# Editing a minibinder against Exosporium protein C

The target is Exosporium protein C, or possibly one domain of it. Its site consists mostly of strands, including S31–A37 and T108–T114, bordered by loops carrying F22, G73 and N74.

Target sequence: MVRILDKSAVQSLSRFNPAKSFTIRRSPQKSGIATIAIRIPVNSQPNRVDLIASVGVRGVKGIGQVRFRVFRGNTEIFNTQQGIESTGSEQNYIVTFQAEDRNVKAGTHSYTVTAENRTANTRVDVVGPISFSGLAVKTRN

Starting binder, 75 residues: DIKKEAAKELAKYLKGGDEEMSEIKFILQPAPNEEMVEQSLKVIKKILEDIKKPSKREKKILEIVKKYLKILEEQ

A model of the two together, with the target as the first chain:
């Protein structure tokens, strides 16, 4: 039997909204996308934190290779990469990914999604939506 | 703007390379909008409030975080 330990979610851009867009920074600089807190009580081992993110992006110039990362605190626990086209009808994307963190120590932990553009002479904007959630569960012995 | 003011005021208390403050520094990296600033401050607040015997430095950081959260929530 699985028990819920904590749940946290944010939706900072609830829909596609170019008026509140921002440009993803060039590596090695990172753009913060979303952050949440998850509390793990004492005596909650073994556990798992299931994370889901959705990020709406738009290619503005060239083909940007965007690296998305998930951090617990300042420790990277997940990454992925998506090429983002900038031509007409192919420029708008919703990038969705899931990450899993296991056996997290007791305490309050941050989980943060970041993005960085790995390609020179390209531009990718975050245009929304942005959603990020975490669900911490105690797993069976 | 409010995010620059918060980051500037908090920077005084986040100097140094200790591991404990590195997470807070990471969460406070420049945010693209006020919504991300608010998310970051809320997360830092929860982390600091979970500390049973906070240091003088941690208490001051929490005080500043609460100040800016109130300003942002009143907009």
């Amino acid at each position: 039997m699985v028990r819920i330990l904590d749940k946290s979610a944010v939706q900072s851009l609830s829909r596609f909204n170019p008026a509140k867009s921002f440009t993803i920074r060039r590596s090695p600089q990172k753009s913060g996308i979303a952050t949440i807190a998850i509390r793990i009580p004492v005596n909650s081992q073994p556990n798992r934190v299931d994370l889901i993110a959705s990020v709406g992006v738009r290619g503005v110039k060239g083909i940007g290779q965007v690296r998305f990362r998930v951090f617990r605190g300042n420790t990277e626990i997940f990454n992925t990469q998506q090429g983002i086209e900038s031509t007409g009808s192919e420029q708008n994307y919703i990038v969705t990914f899931q990450a899993e963190d296991r056996n997290v120590k007791a305490g309050t932990h941050s989980y943060t999604v970041t993005a960085e553009n790995r390609t020179a002479n390209t531009r990718v904007d975050v245009v929304g939506p942005i959603s990020f959630s975490g669900l911490a569960v105690k797993t069976r012995n | 703007d409010i995010k620059k003011e918060a980051a500037k005021e908090l920077a005084k208390y986040l100097k140094g390379g200790d591991e404990e403050m590195s997470e807070i520094k990471f969460i406070l990296q420049p945010a693209p909008n006020e919504e991300m600033v608010e998310q970051s401050l809320k997360v830092i607040k929860k982390i600091l409030e979970d500390i049973k015997k906070p240091s003088k430095r941690e208490k001051k950081i929490l005080e500043i975080v609460k100040k800016y959260l109130k300003i942002l929530e009143e907009q």

All structures and outcomes here come from computation, not experiment. Each step edits the reference, the best design so far, which changes only when a variant improves on it.

## Step 1: F26L+I47E

Binder F26, in helix 2, rests on target F71, N74 and T112, while I47, in helix 3, grazes target T108 and S110. Do these edits make association less stable?

Result: Yes, predicted association is far less stable. L26 loses target N74, E47 lies against target T108, and two hydrogen bonds from helix 2 disappear. The smaller side chain, the added charge or both may be responsible.

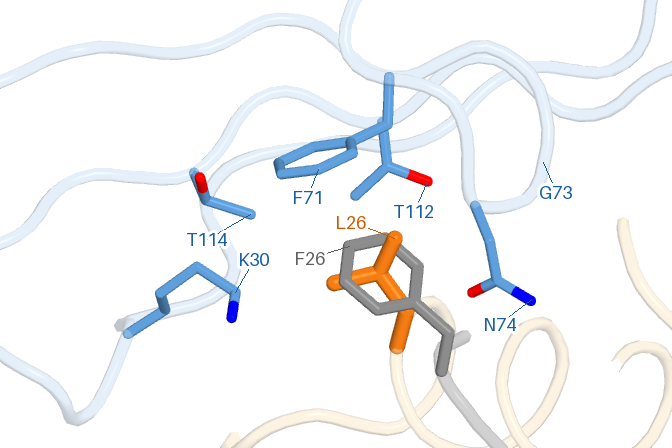
F26L beside target F71, N74 and T112, with the old side chain gray, the new one orange and target residues blue. Throughout, dashed lines are the polar contacts of just the one model drawn; a bond that most other predictions lack is treated as absent in the text.

## Step 2: E35W+I47S

Binder E35, in helix 3, skims target S12 and K20, and I47 skims target T108 and S110. What happens to binding with these edits?

Result: Predicted binding decreases sharply. W35 gains target S12, L13, F22 and I130, but S47 hardly reaches the target and binder S22 and E23 lose their hydrogen bonds. Added hydrophobic contact apparently cannot offset the losses.

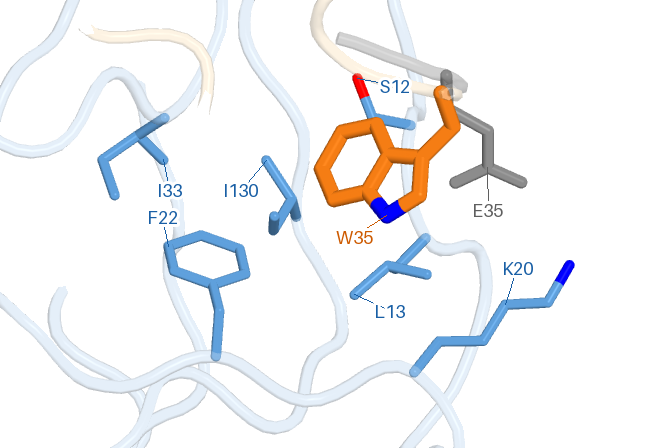
E35W among target S12, L13, F22 and I130.

## Step 3: I47H

Only binder I47, at the fringe of target T108 and S110, changes. What does histidine do to the interaction?

Result: It greatly loosens the modelled interaction, although H47 hydrogen-bonds to the target T108 backbone. The contacts do not explain this; isoleucine's shape may help seat the helix.

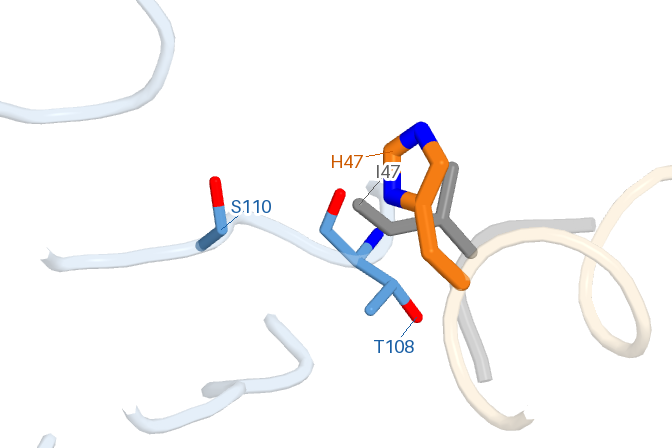
I47H near target T108 and S110.

## Step 4: E23D

Binder E23, in helix 2, touches target G73 and hydrogen-bonds to target S110 and its backbone. Does E23D make the binder stickier?

Result: Yes, it is predicted to be stickier and becomes the reference. The shorter D23 bonds to the target N74 backbone instead. Binder P30 and P32 now meet target G32, P30 through a backbone hydrogen bond, so the gain may reflect a small reseating.

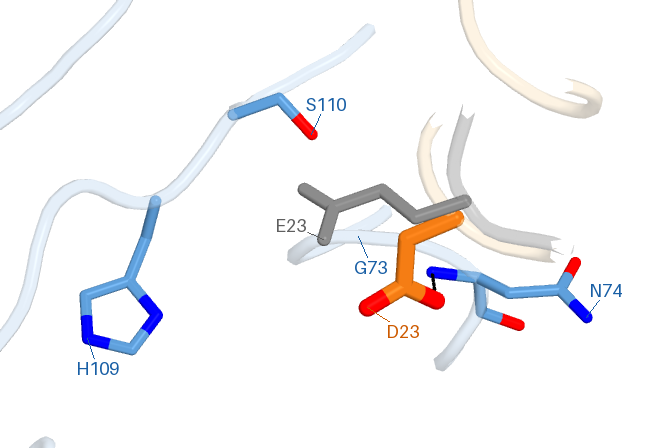
E23D beside target G73, N74 and S110.

## Step 5: D23E+P30Q+A31V+I47L

Binder D23 bonds to target N74, P30 at the end of helix 2 contacts target G32, loop residue A31 has no lasting contact, and I47 rests on target T108. What are these edits likely to do to binding?

Result: They are predicted to diminish it. E23 returns to target S110, V31 stays clear and L47 adds target H109. Q30 keeps the backbone bond but no longer lies against target G32, one possible cost among several.

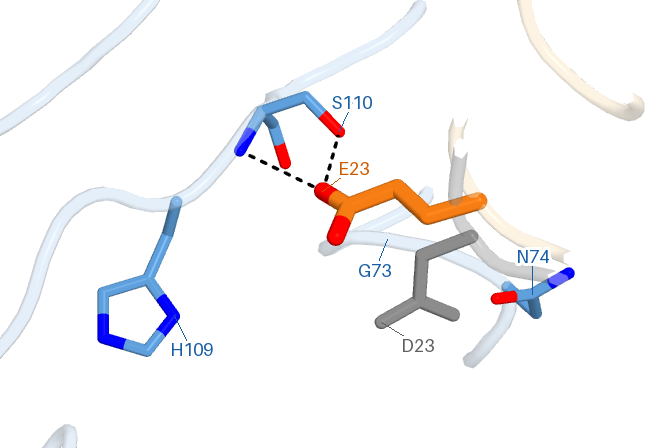
D23E beside target G73, N74 and S110.

## Step 6: F26T+E35D+Q39F+D50M

Binder F26 covers target F71, and E35 brushes target K20. In helix 3, Q39 bonds to the target T35 backbone, while D50 pairs with target R39 and bonds to T108. Do these edits destabilize association?

Result: Yes, predicted stability falls steeply, and the binder cannot be placed reliably. Losing an aromatic ring and two polar anchors together could explain it.

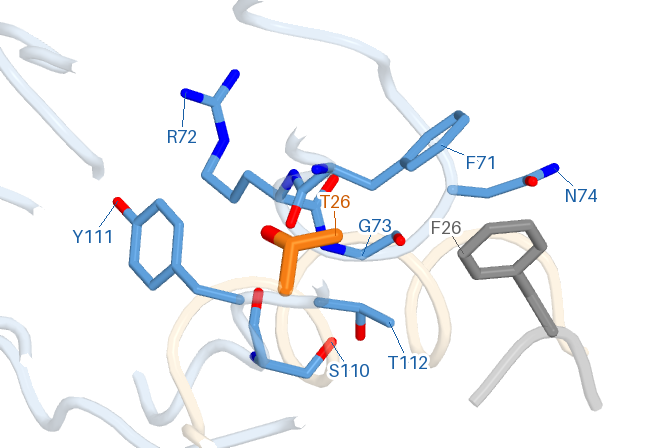
F26T overlaid on the earlier pose, near target F71, N74 and T112.

## Step 7: I27H

Binder I27, in helix 2, leans on target S110. What happens to binding with histidine here?

Result: Predicted binding drops heavily, leaving no trustworthy placement. A polar ring probably fits poorly where the branched hydrocarbon sits.

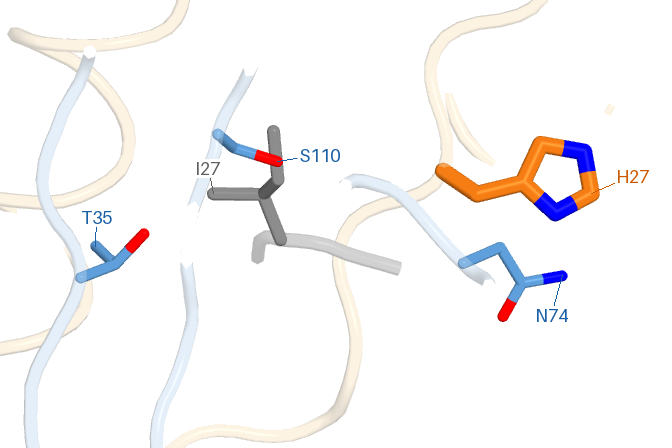
I27H overlaid on the earlier pose, near target T35, N74 and S110.

## Step 8: D23Q

Binder D23 touches target G73 and bonds to the N74 backbone. What does glutamine do to the interaction?

Result: Nothing notable; the modelled interaction holds. Q23 bonds to target S110 as glutamate does, suggesting that negative charge is dispensable here.

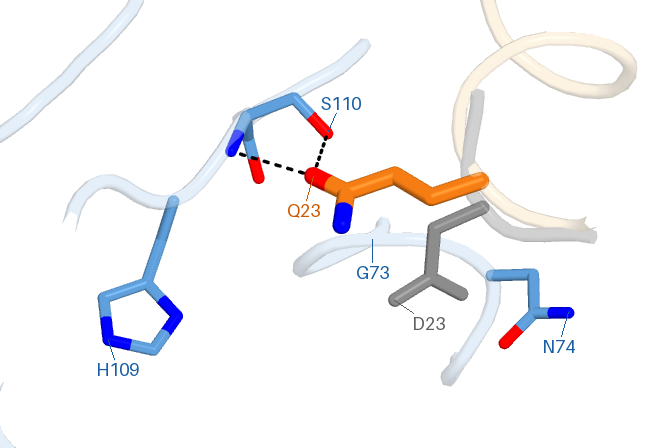
D23Q beside target G73, N74 and S110.

## Step 9: M36F+Q39Y

Binder M36, in helix 3, lies on target I33 and A34. Q39 touches target V10, A34 and T35, bonding to the T35 backbone. Do two aromatic replacements make the binder stickier?

Result: No, it is predicted to be much less sticky. F36 reaches more of the target, but Y39 loses the T35 bond and binder P30 loses its bond to target G32. The rings may crowd the binder off this strand.

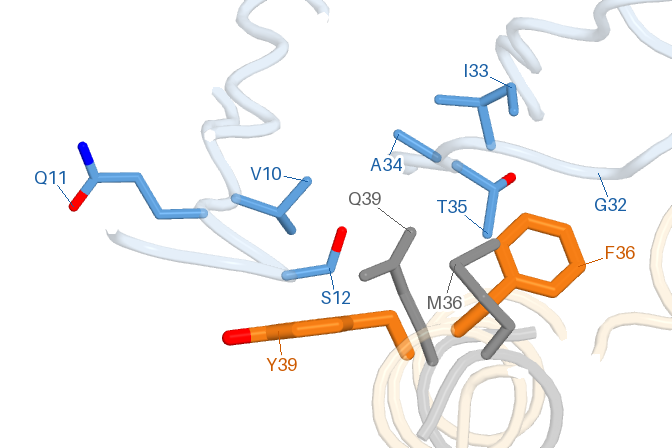
M36F+Q39Y near target V10, S12 and G32–T35.

## Step 10: P30V+K46R

Binder P30 contacts target G32, and K46, in helix 3, rests on target A37. What is this pair likely to do to binding?

Result: It is predicted to enhance binding, and both edits enter the reference. V30 keeps proline's contacts. R46 adds a salt bridge to target D6 and a bond to the target A37 backbone. Arginine's reach and multiple donors offer a plausible reason, though neither edit is tested alone.

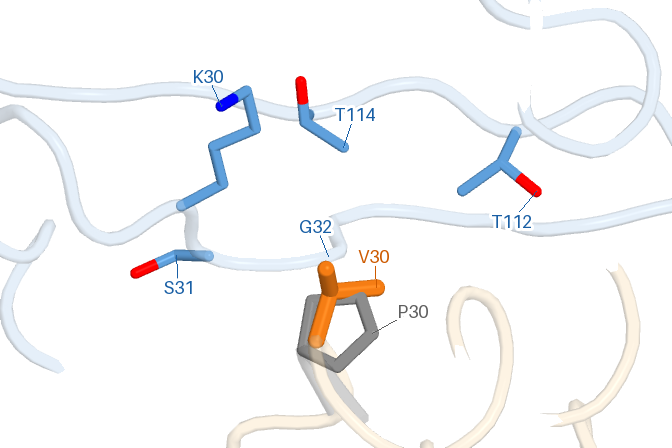
P30V near target K30, G32 and T114.

## Step 11: S22L

Binder S22, in helix 2, now only grazes target N74. Does leucine make association less stable?

Result: No, computed stability is about the same. L22 is equally peripheral, which probably explains the tolerance.

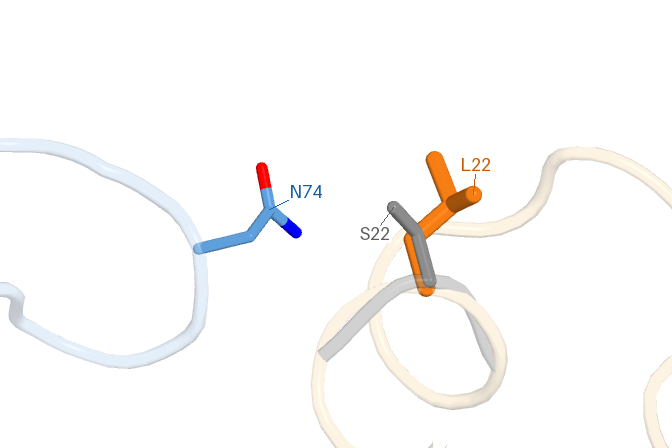
S22L beside target N74.

## Step 12: D23S+I27H+M36N+I47L

Binder D23 bonds to target N74, while I27, M36 and I47 rest on target S110, I33/A34 and T108, respectively. What happens to binding when all four change?

Result: Predicted binding decreases greatly. S23 and N36 make only glancing contact, outweighing, it seems, H27's bond to target S110 and L47's reach to target H109. I27H, damaging alone, may also contribute.

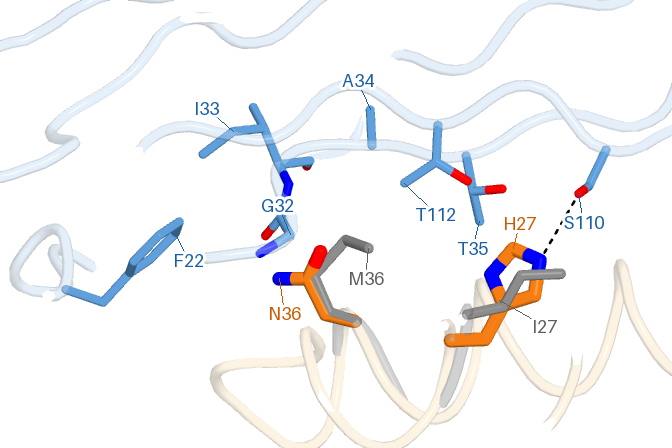
M36N+I27H near target I33, A34, T35 and S110.

## Step 13: F26N+V30Q+Q39Y+R46F

Binder F26 sits on target F71 and N74, V30 bonds to target G32, Q39 to target S12 and T35, and R46 pairs with target D6. What do these edits do to the interaction?

Result: They loosen the modelled interaction severely, and the binder docks differently. N26 and Q30 bond to the target I33 backbone, Y39 moves to target A37 and T108, and F46 occupies target F71. Too few original anchors may remain.

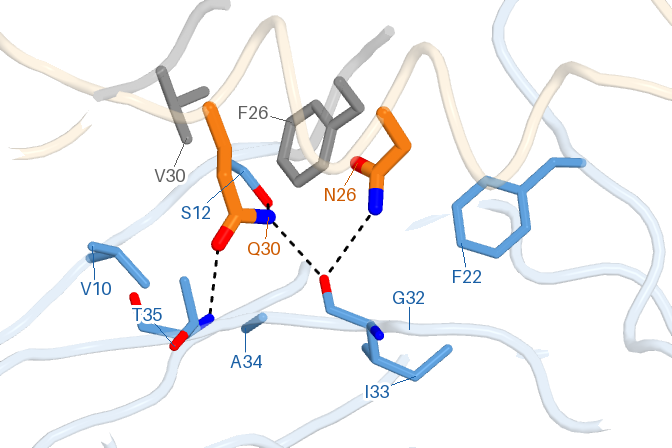
V30Q+F26N near target F22 and I33–T35, with the old binder overlaid on the new pose.

## Step 14: D23S+S40Y

Binder D23 bonds to target N74, and S40, in helix 3, just reaches target T35. Does this pair make the binder stickier?

Result: No, it is predicted to be far less sticky. S23 loses the bond. Y40 bonds to the target G32 and I33 backbones, but binder M36 leaves target I33 and A34, and I27 leaves target S110. Tyrosine may be displacing its neighbours.

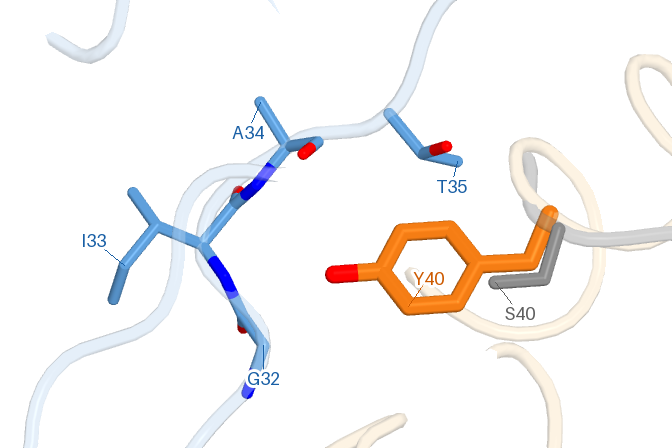
S40Y against target G32–T35.

## Step 15: P32V

Binder P32, in the loop between helices 2 and 3, touches target F22 and G32. What is valine likely to do to binding?

Result: Likely nothing, by the prediction. V32 keeps target F22 and trades G32 for R25 and S31, so either small nonpolar residue seems adequate.

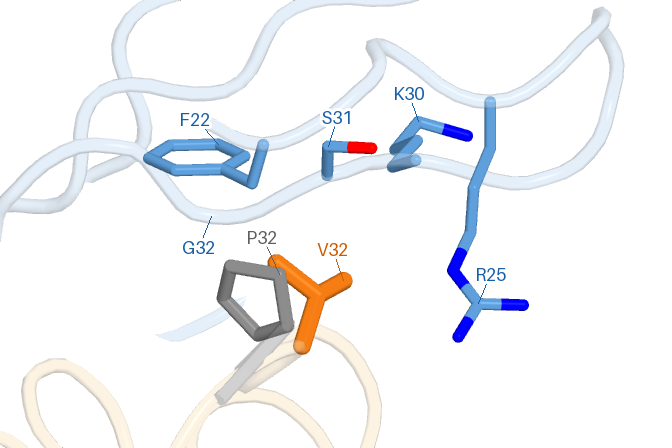
P32V near target F22, R25, S31 and G32.

## Step 16: D23E+P32V

Binder D23 bonds to target N74, and P32 touches target F22 and G32. Does changing both destabilize association?

Result: No, predicted stability is about the same. V32 sits as in step 15, and E23 bonds to target S110. Aspartate's earlier advantage apparently depends on its surroundings.

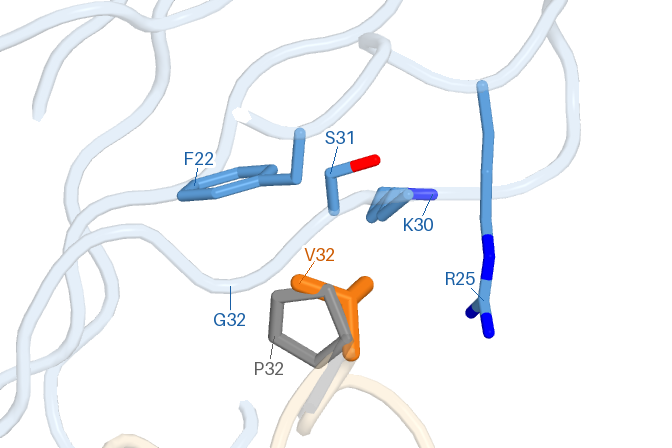
P32V, from the paired edit, near target F22, R25 and S31.

## Step 17: V30A+I47F

Binder V30 contacts target G32, and I47 rests on target T108. What happens to binding with these edits?

Result: Predicted binding plummets, and no dependable arrangement emerges. Alanine may fill too little space or phenylalanine too much; the effects cannot be separated.

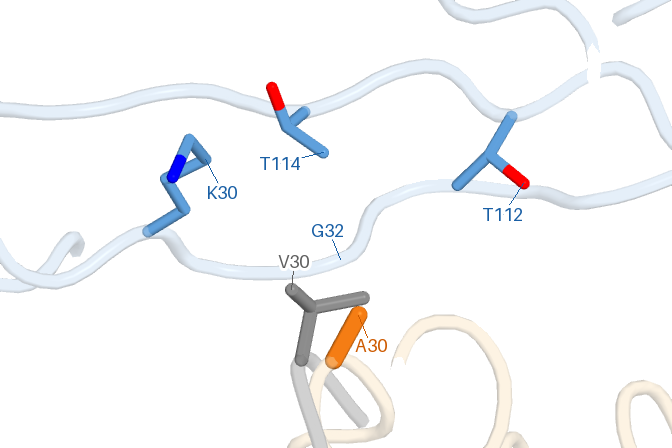
V30A near target K30, G32, T112 and T114.

## Step 18: A6V+E20L+S22L+D23E

Binder A6, in helix 1, and E20, in helix 2, have no persistent target contact. S22 grazes target N74, and D23 bonds to its backbone. What do these edits do to the interaction?

Result: They tighten the modelled interaction, and all four are kept. E23 bonds to target S110, the binder E19 backbone bonds to target N74, and binder F26 trades N74 for T112. V6 and L20 remain out of contact and L22 marginal. They might steady the helices, but the contacts do not single out a cause.

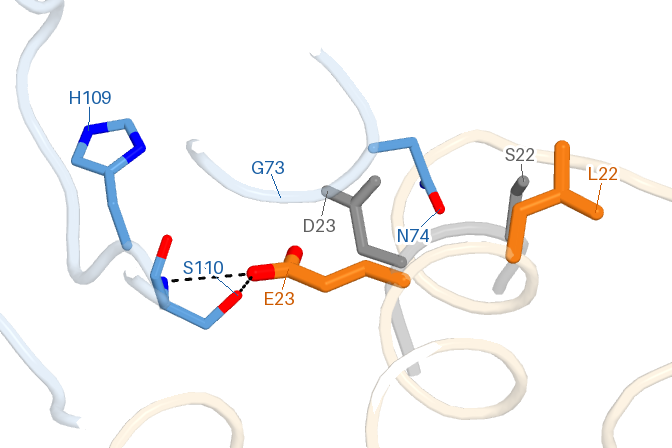
D23E+S22L beside target G73, N74 and S110.

## The final design

Step 18 gives the best design, with a confidently modelled interface and far better predicted binding than the start. It carries A6V+E20L+S22L+P30V+K46R, with position 23 back to glutamate.

Final sequence: DIKKEVAKELAKYLKGGDELMLEIKFILQVAPNEEMVEQSLKVIKRILEDIKKPSKREKKILEIVKKYLKILEEQ

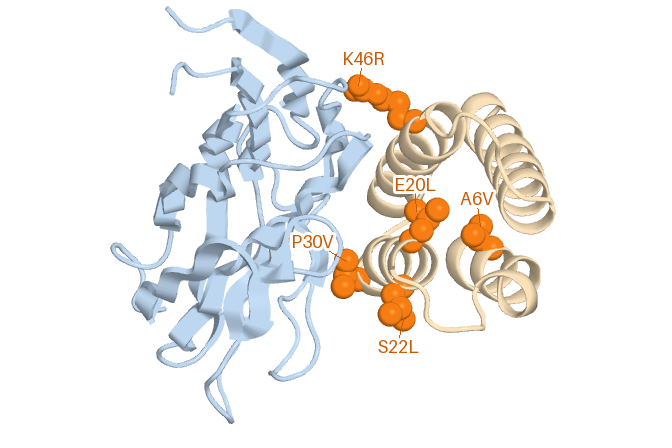
The whole final complex, with the target pale blue, the binder pale orange and side chains that differ from the start as orange spheres.

## What this target wants

On binder helix 2, the predictions favor a hydrogen-bonding E, D or Q at 23 near target N74 and S110, an aromatic F26 on target F71, isoleucine at 27, and a compact V30 whose backbone meets target G32. In the loop, proline or valine at 32 suits target F22.

On helix 3, they favor M36, V43 and I47 lying along the target's strands, with Q39 bonding to the target T35 backbone. Charges complement the site: binder E35 pairs with target K20, R46 with target D6, and D50 with target R39. Binder V43 is never varied, and most other preferences rest on combined edits.

The clearest things to avoid are histidine at binder 27 or 47, each damaging alone. Every variant replacing F26 or I47, putting serine at 23, or adding an aromatic ring at 35, 36, 39 or 40 also fares worse. The predictions favor preserving the fit and backbone hydrogen bonds over adding bulk to gain contact.